# Mutating a minibinder against holo-[acyl-carrier-protein] synthase

The target is holo-[acyl-carrier-protein] synthase from Micrococcales: MSTSSEPGGTAAGSTDGSTDGTTVAGRAFPPREDGRIVGVGIDVAQISRLEGLLERTPALGERLFAPEERELSLASRAARVAAKEAVGKALGHPGDFSWQDVTVQRTAVRRPYLVLRGATLAAAEELGVTHLHLSLSHDGDIATAIVVAERAEPSPTANTEVPR

The starting minibinder has 82 residues: SLEELLRRILEDARREFQAIIDKFRREEITPEVINRTLDEAIDADNRIKRLIASLTSDNSYADALSEIFWDFLEELSDISTQ

Predicted starting complex, target first:
């Protein structure tokens, strides 16, 4: 029977019994550096904390938010803070981050999407990012964002220089 | 250990942000001073964030730095209203 204790298709997962005897068979899903997912980031922002900062120091709002973001509700602005941070995490904290390099827009049907500029855009391009996926939510005093950065999966013809 | 190094990086970050606050307290509060202080703090935050990312993929340390930075923003804001 070929049900080796190897984790699903990887050659890792040594089960030679050298551990303390608590090893349980399973399949590992370690991070992949060669897959379609460049990174995932999640972040949380506290709405009341942001409100207090902006009330005390309006100049801070001009540093955190692009002009089009400054008229949004507090919950929406907090979600933008979370989104800006989540992008940094998804890209592995590249280069010089600027808060206004990352903004959130909405399609006609209100789906949110990211717009990158400056050093953050350059970092995404260097990583080969072709798509960013964004979800925003808030409940009570908490706004959250998740970002998934992906690159195009190489097709069989993408790296071929062989003529037909 | 790597954990000890990362904790020291965060302790040094706290001290660096406190030094920025101490300098800010001694200045006249103007939009120019606020923006210069934020520039210095953002530069420090970016530098330390890159250092942490070079040492670990564990986001808990980046999250701790973010908490230190938000505490700095709150203290800056408190001073700005006195």
């Amino acid at each position: 029977m070929s049900t080796s204790s190897e984790p699903g298709g990887t050659a890792a997962g040594s089960t030679d019994g050298s551990t303390d005897g608590t090893t349980v068979a399973g399949r590992a899903f370690p991070p992949r550096e060669d897959g379609r997912i460049v990174g995932v980031g999640i972040d949380v922002a506290q709405i009341s904390r942001l409100e207090g900062l902006l009330e005390r120091t309006p100049a801070l709002g001009e540093r955190l938010f692009a002009p089009e973001e400054r008229e949004l509700s507090l919950a929406s602005r907090a979600a933008r803070v979370a989104a800006k941070e989540a992008v940094g995490k998804a890209l592995g904290h590249p280069g010089d981050f600027s808060w206004q390099d990352v903004t959130v827009q909405r399609t006609a049907v209100r789906r949110p999407y990211l717009v990158l500029r400056g050093a953050t855009l350059a970092a995404a391009e260097e990583l080969g990012v072709t798509h960013l996926h964004l979800s925003l939510s808030h409940d009570g005093d908490i706004a959250t964002a998740i970002v998934v950065a992906e690159r195009a999966e190489p097709s069989p013809t993408a790296n071929t220089e062989v003529p037909r | 250990s790597l954990e000890e190094l990362l904790r020291r990086i965060l302790e040094d970050a706290r001290r660096e942000f406190q030094a920025i606050i101490d300098k800010f307290r001694r200045e006249e509060i103007t939009p120019e001073v606020i923006n210069r202080t934020l520039d210095e703090a953002i530069d420090a935050d970016n530098r330390i964030k890159r250092l942490i990312a070079s040492l670990t993929s564990d986001n808990s340390y980046a999250d701790a730095l973010s908490e230190i930075f938000w505490d700095f923003l709150e203290e800056l804001s408190d001073i700005s209203t006195q």

The site combines a hydrophobic patch (target Leu53, Leu60 and Val81), basic residues (Arg49, Arg56, Arg63 and Lys89) and a loop carrying His93 and Phe97. The binder meets it with helices 2 and 3. All structures and binding effects here are computed, not measured.

Each candidate adds binder mutations to the incumbent, the best design so far, and is compared with it.

1. The first candidate is p.Asn35Trp/p.Asp39Ile/p.Asp63Glu. Binder Asn35 and Asp39 make polar bonds to target Arg63, while binder Asp63 pairs with target Lys89. Predicted binding is much weaker. No reliable pose emerges, but replacing both polar partners of an arginine with hydrophobic groups is plausibly costly.

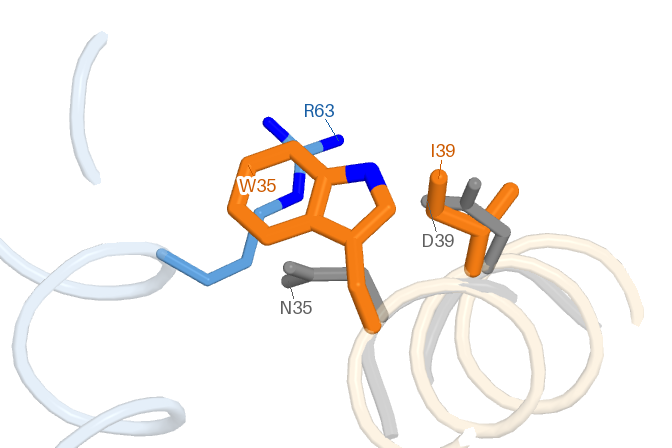
Binder p.Asn35Trp/p.Asp39Ile beside target Arg63, with old side chains gray, new ones orange and target residues blue. Throughout, dashed lines are the polar contacts of just the one model drawn; the text follows the consensus of the predictions, so the two can differ.

2. In p.Leu38Gly/p.Leu73Phe/p.Ser77Val, the original leucines share target Leu60, and the serine hydrogen-bonds to target Thr57. The calculation strongly disfavors this set. Phe73 keeps its predecessor's contacts and Val77 meets target Leu53 and Arg56, but Gly38 has no stable partner, suggesting that lost packing contributes.

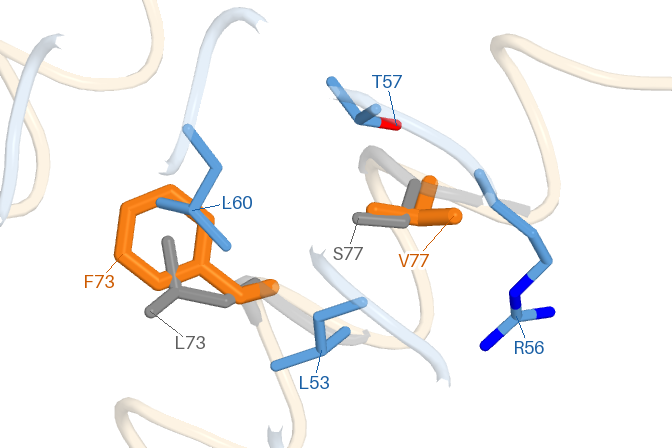
Binder p.Ser77Val/p.Leu73Phe with target Leu53, Arg56, Thr57 and Leu60.

3. Next, p.Ala62Leu/p.Trp70Gly/p.Ser77Asp alters residues touching the target's His93, hydrophobic patch and Arg56, respectively. Predicted binding is reduced. Leu62 meets target Pro94 and Asp77 gains a salt bridge to target Arg56, probably too little to repay the loss of the tryptophan ring.

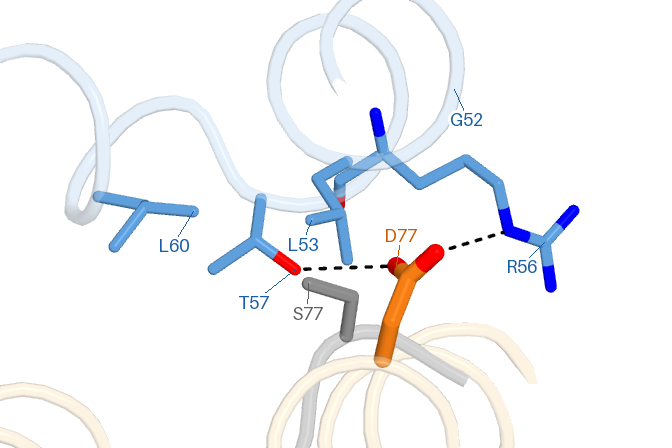
Binder p.Ser77Asp near target Arg56 and Thr57.

4. With p.Leu38Ser/p.Trp70Ile/p.Thr81Asp, two residues covering the hydrophobic patch change, along with a threonine against target Arg56. Predicted affinity is far lower. The binder's placement is uncertain, though shrinking both hydrophobic side chains may leave the patch poorly covered.

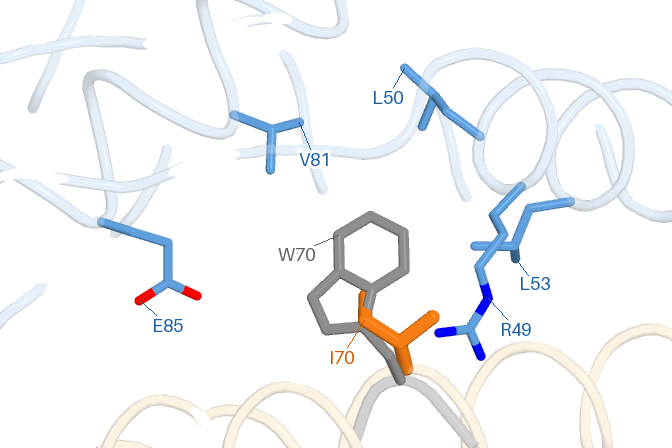
Binder p.Trp70Ile with target Arg49, Leu53 and Val81.

5. Candidate p.Asp39Tyr/p.Asn46Phe/p.Lys49Ser replaces helix 2's partners for target Arg63, Phe97 and His93. It is predicted to diminish binding greatly. The binder docks differently, with Tyr39 against target Phe97 and Trp99, and Phe46 against target Leu50 and Leu53. The original polar contacts may help set its orientation.

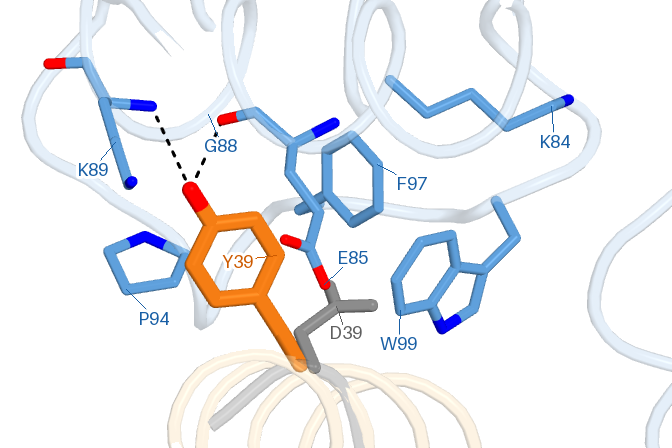
Binder p.Asp39Tyr near target Glu85, Phe97 and Trp99, with the old binder laid onto the new pose.

6. In p.Asn46Glu/p.Lys49Ser/p.Ser77Arg, the outgoing residues contact the target's Phe97 backbone, His93 and Thr57, respectively. Predicted binding is sharply reduced. Without a dependable pose, repulsion between binder Arg77 and target Arg56 is only a possible cause.

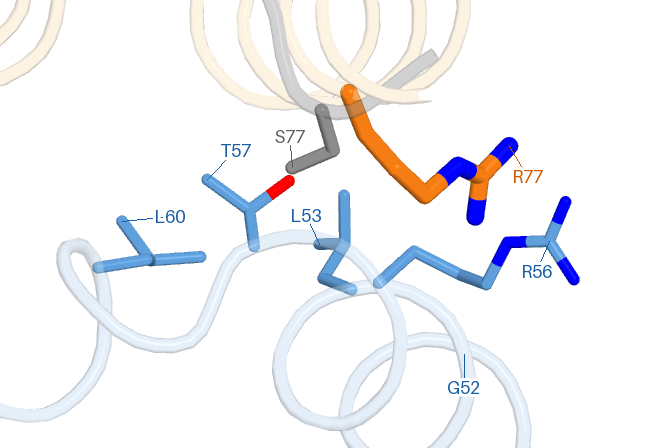
Binder p.Ser77Arg with target Leu53, Arg56 and Thr57.

7. The set p.Leu38Thr/p.Asn46Trp/p.Lys49Thr changes side chains resting on target Leu60, Phe97 and His93. Predicted binding is much weaker. All three contacts persist, but the hydrogen bond to the target's Phe97 backbone disappears, and Thr38 offers less hydrophobic surface. Either could matter.

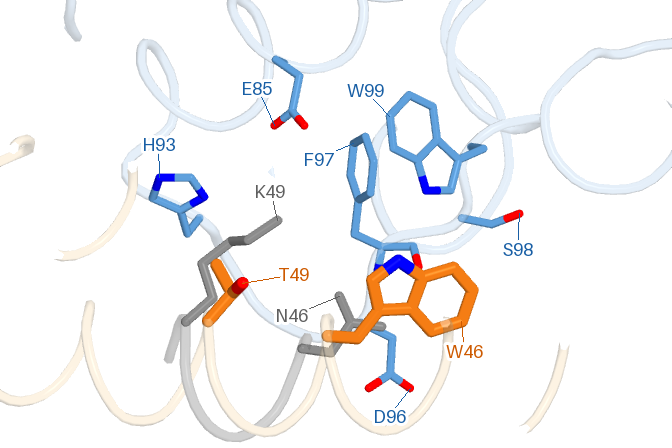
Binder p.Asn46Trp/p.Lys49Thr with target His93, Phe97 and Ser98.

8. Candidate p.Lys49Ile/p.Arg50Asn/p.Glu74Lys alters a contact with target His93 and salt bridges to target Asp96 and Arg49. It is heavily disfavored by the calculation. Ile49 and Asn50 still touch the loop, but Lys74 disengages and binder Asp71 also loses its bridge to target Arg49. Charge reversal beside that arginine is the likeliest cause.

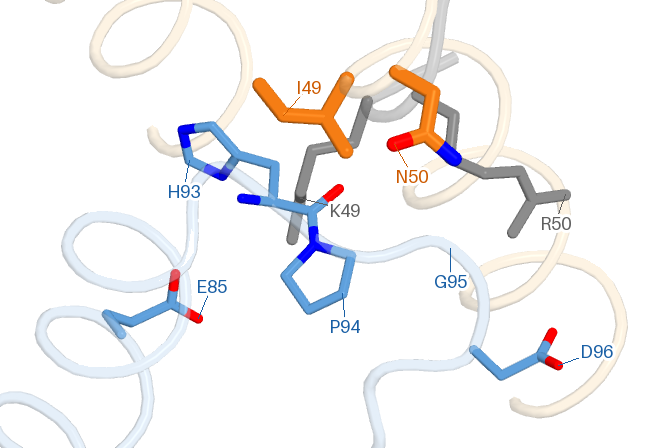
Binder p.Arg50Asn/p.Lys49Ile with target His93, Gly95 and Asp96.

9. In p.Leu38Asp/p.Trp70Phe/p.Glu74Gln, the leucine and tryptophan originally cover the hydrophobic patch, and the glutamate pairs with target Arg49. Predicted affinity is far lower, and no clear pose results. Placing a carboxylate by target Leu60 while neutralizing a salt-bridge partner could account for this.

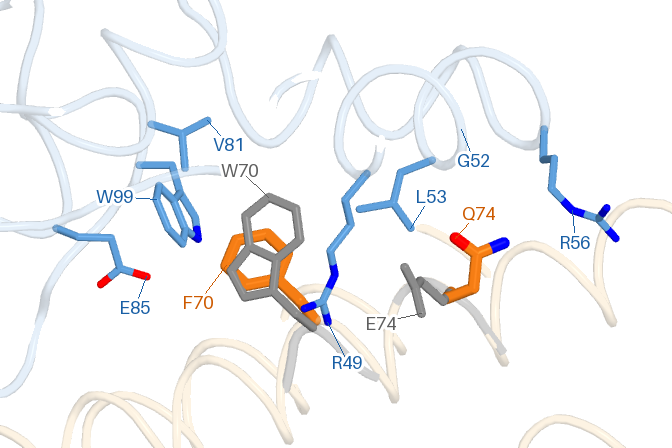
Binder p.Trp70Phe/p.Glu74Gln with target Arg49, Leu53 and Trp99.

10. The mutations p.Asn35Glu/p.Asp39Asn/p.Leu73Ile affect two partners of target Arg63 and a leucine on target Leu53 and Leu60. They are predicted to diminish binding. Ile73 keeps both contacts, but Glu35 disengages and Asn39 offers only a hydrogen bond, suggesting a looser hold on the arginine.

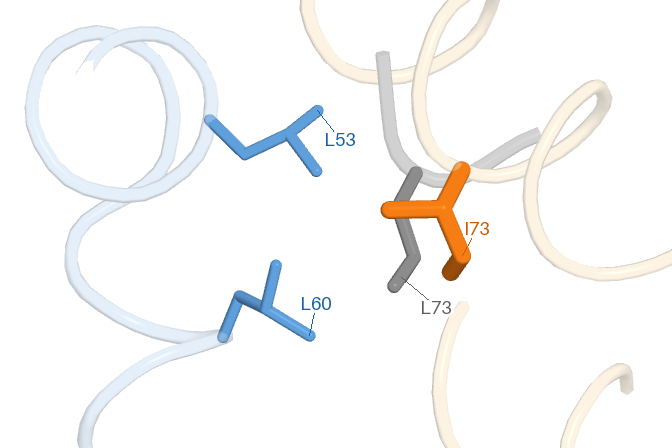
Binder p.Leu73Ile with target Leu53 and Leu60.

11. Next comes p.Asn59Thr/p.Asp71Gln/p.Ser77Thr. The old residues respectively graze target Lys89 and His93, pair with target Arg49, and hydrogen-bond to target Thr57. Predicted binding is essentially unchanged, so the incumbent stays. Thr77 packs against target Leu53, Arg56 and Thr57, perhaps offsetting the lost salt bridge.

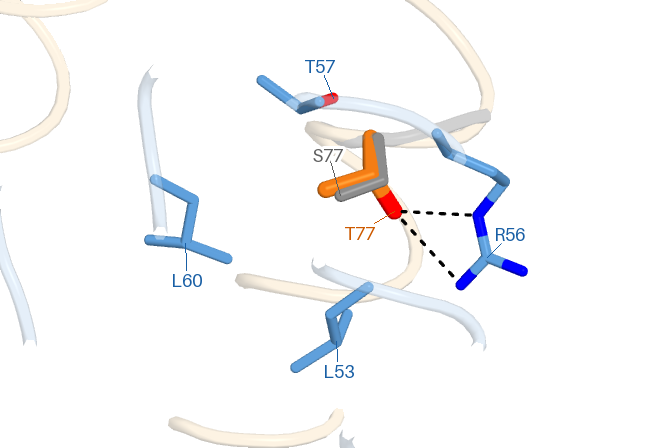
Binder p.Ser77Thr with target Leu53, Arg56 and Thr57.

12. Candidate p.Trp70Phe/p.Asp71Ser/p.Ser77Ala changes the ring on target Arg49, Leu53 and Val81, a salt bridge to that arginine, and the hydrogen bond to target Thr57. Predicted binding is improved, making this the incumbent. Phe70 meets target Leu53 and Trp99, Ser71 hydrogen-bonds to target Arg49, and Ala77 rests on target Arg56. Binder Ser66 also gains a hydrogen bond to target Glu85. Smaller side chains may let helix 3 settle better, though no single mutation can be credited.

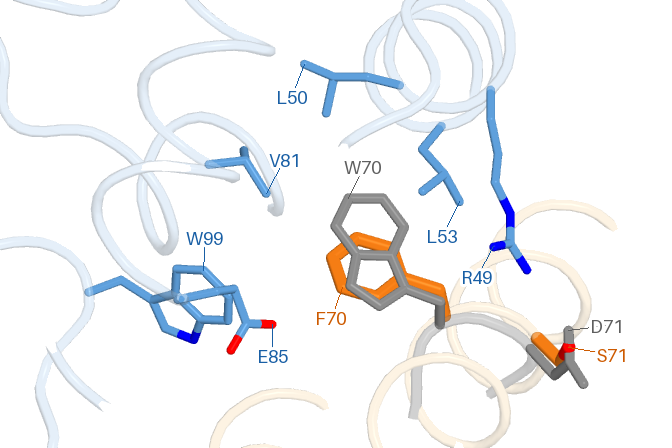
Binder p.Trp70Phe/p.Asp71Ser with target Arg49, Leu53 and Trp99.

13. On this background, p.Asp39Trp/p.Ala62Arg/p.Ala77Leu replaces the acid paired with target Arg63 and alanines beside target His93 and Arg56. The calculation strongly disfavors the combination. No trustworthy pose is available, but the missing acid and added bulk are reasonable suspects.

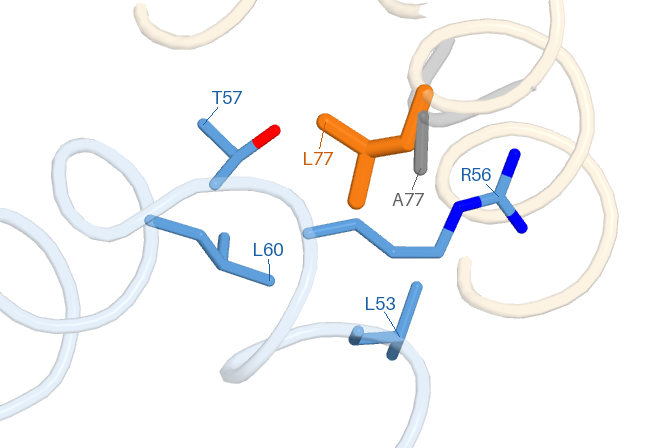
Binder p.Ala77Leu with target Leu53, Arg56 and Thr57.

14. In p.Leu38Phe/p.Asn46Val/p.Glu67Ile, the outgoing residues pack around target Leu60, bond to the target's Phe97 backbone and pair with target Arg49. Predicted affinity is lower. Phe38 meets target Thr57 and Leu60, but Val46 only skims the loop and Ile67 has no lasting contact, so lost polar bonds probably contribute.

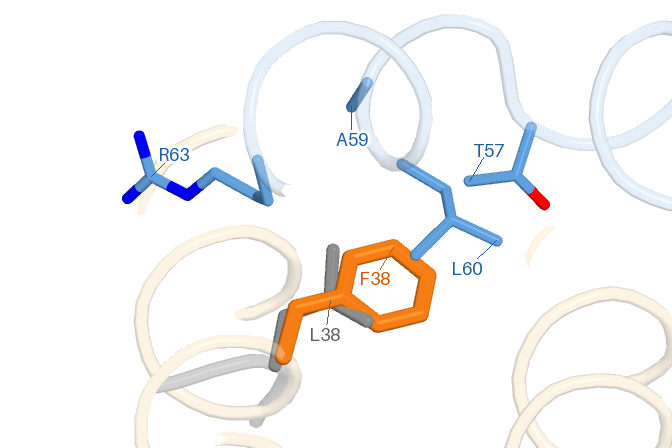
Binder p.Leu38Phe with target Thr57, Ala59, Leu60 and Arg63.

15. The set p.Asn46Met/p.Glu74Asp/p.Ala77Leu changes partners of target Phe97, Arg49 and Arg56. Predicted binding is weaker. Met46 reaches target Trp99, Asp74 bridges both arginines, and Leu77 adds packing. These gains apparently fail to cover losses that include hydrogen bonds to target Phe97 and Glu85 and binder Leu38's contact with target Leu60.

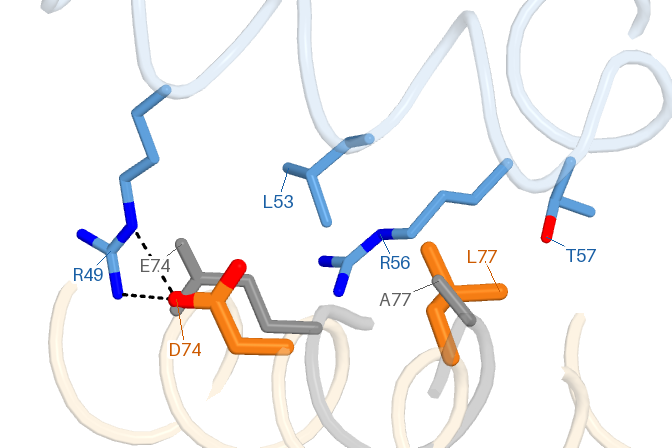
Binder p.Glu74Asp/p.Ala77Leu with target Arg49, Leu53, Arg56 and Thr57.

16. In p.Arg50Ala/p.Ala62Ile/p.Phe70Trp, the old arginine pairs with target Asp96, the alanine grazes target His93, and the ring touches target Leu53 and Trp99. The set is predicted to boost binding and becomes the incumbent. Ile62 packs against target His93, while Trp70 spans target Leu53, Leu64 and Val81. Together they may outweigh the lost salt bridge.

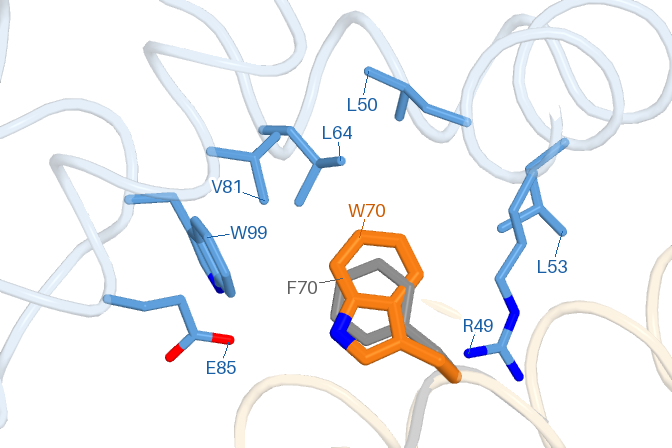
Binder p.Phe70Trp with target Leu53, Leu64, Val81 and Trp99.

17. Candidate p.Lys49Tyr/p.Ser66Thr/p.Ala77Lys replaces a lysine engaging target Glu85 and His93, a serine near that glutamate, and the alanine on target Arg56. Predicted binding is greatly reduced. The pose is unresolved, but losing a salt bridge and placing lysine beside arginine could both hurt.

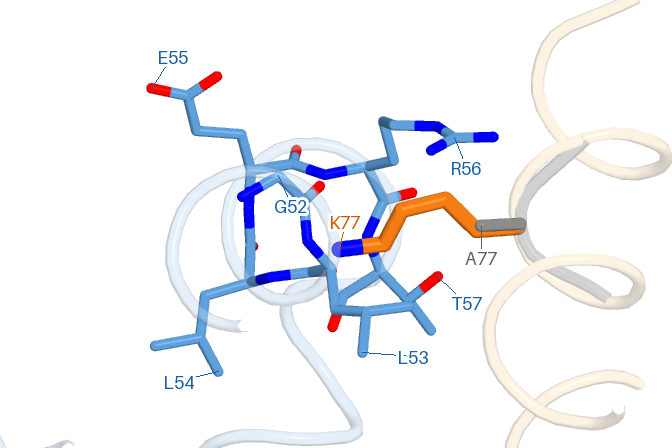
Binder p.Ala77Lys near target Arg56 and Thr57, with the variant laid onto the earlier design's pose.

The best design is candidate 16, whose predicted binding is much stronger than the start's, with a confidently modelled interface. It carries p.Arg50Ala/p.Ala62Ile/p.Asp71Ser/p.Ser77Ala, with Trp70 restored.

Its sequence is: SLEELLRRILEDARREFQAIIDKFRREEITPEVINRTLDEAIDADNRIKALIASLTSDNSYIDALSEIFWSFLEELADISTQ

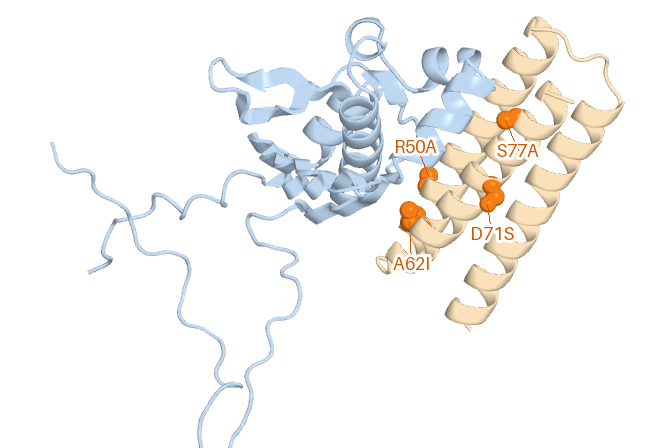
The final complex, with the target pale blue, the binder pale orange and side chains that differ from the start as orange spheres.

Because mutations come in groups, preferences at single positions are inferences. The predictions favor a hydrophobic center, with binder Leu38, Leu73 and an aromatic residue at 70 covering the target patch around Leu53 and Leu60. Around it, they favor acids facing basic residues: binder Asp39 for target Arg63, Glu67 and Glu74 for target Arg49, Asp78 for target Arg56, and Asp63 for target Lys89. Binder Asn35 and Asn46 supply hydrogen bonds to target Arg63 and the Phe97 backbone, while binder Lys49 and Ile62 pack against target His93. Small neutral side chains suit binder positions 71 and 77, and alanine is tolerated at 50. The calculation disfavors combinations that shrink Leu38 or make it polar, remove the ring at 70, replace Asp39 or Asn46, or put positive charge at 74 or 77.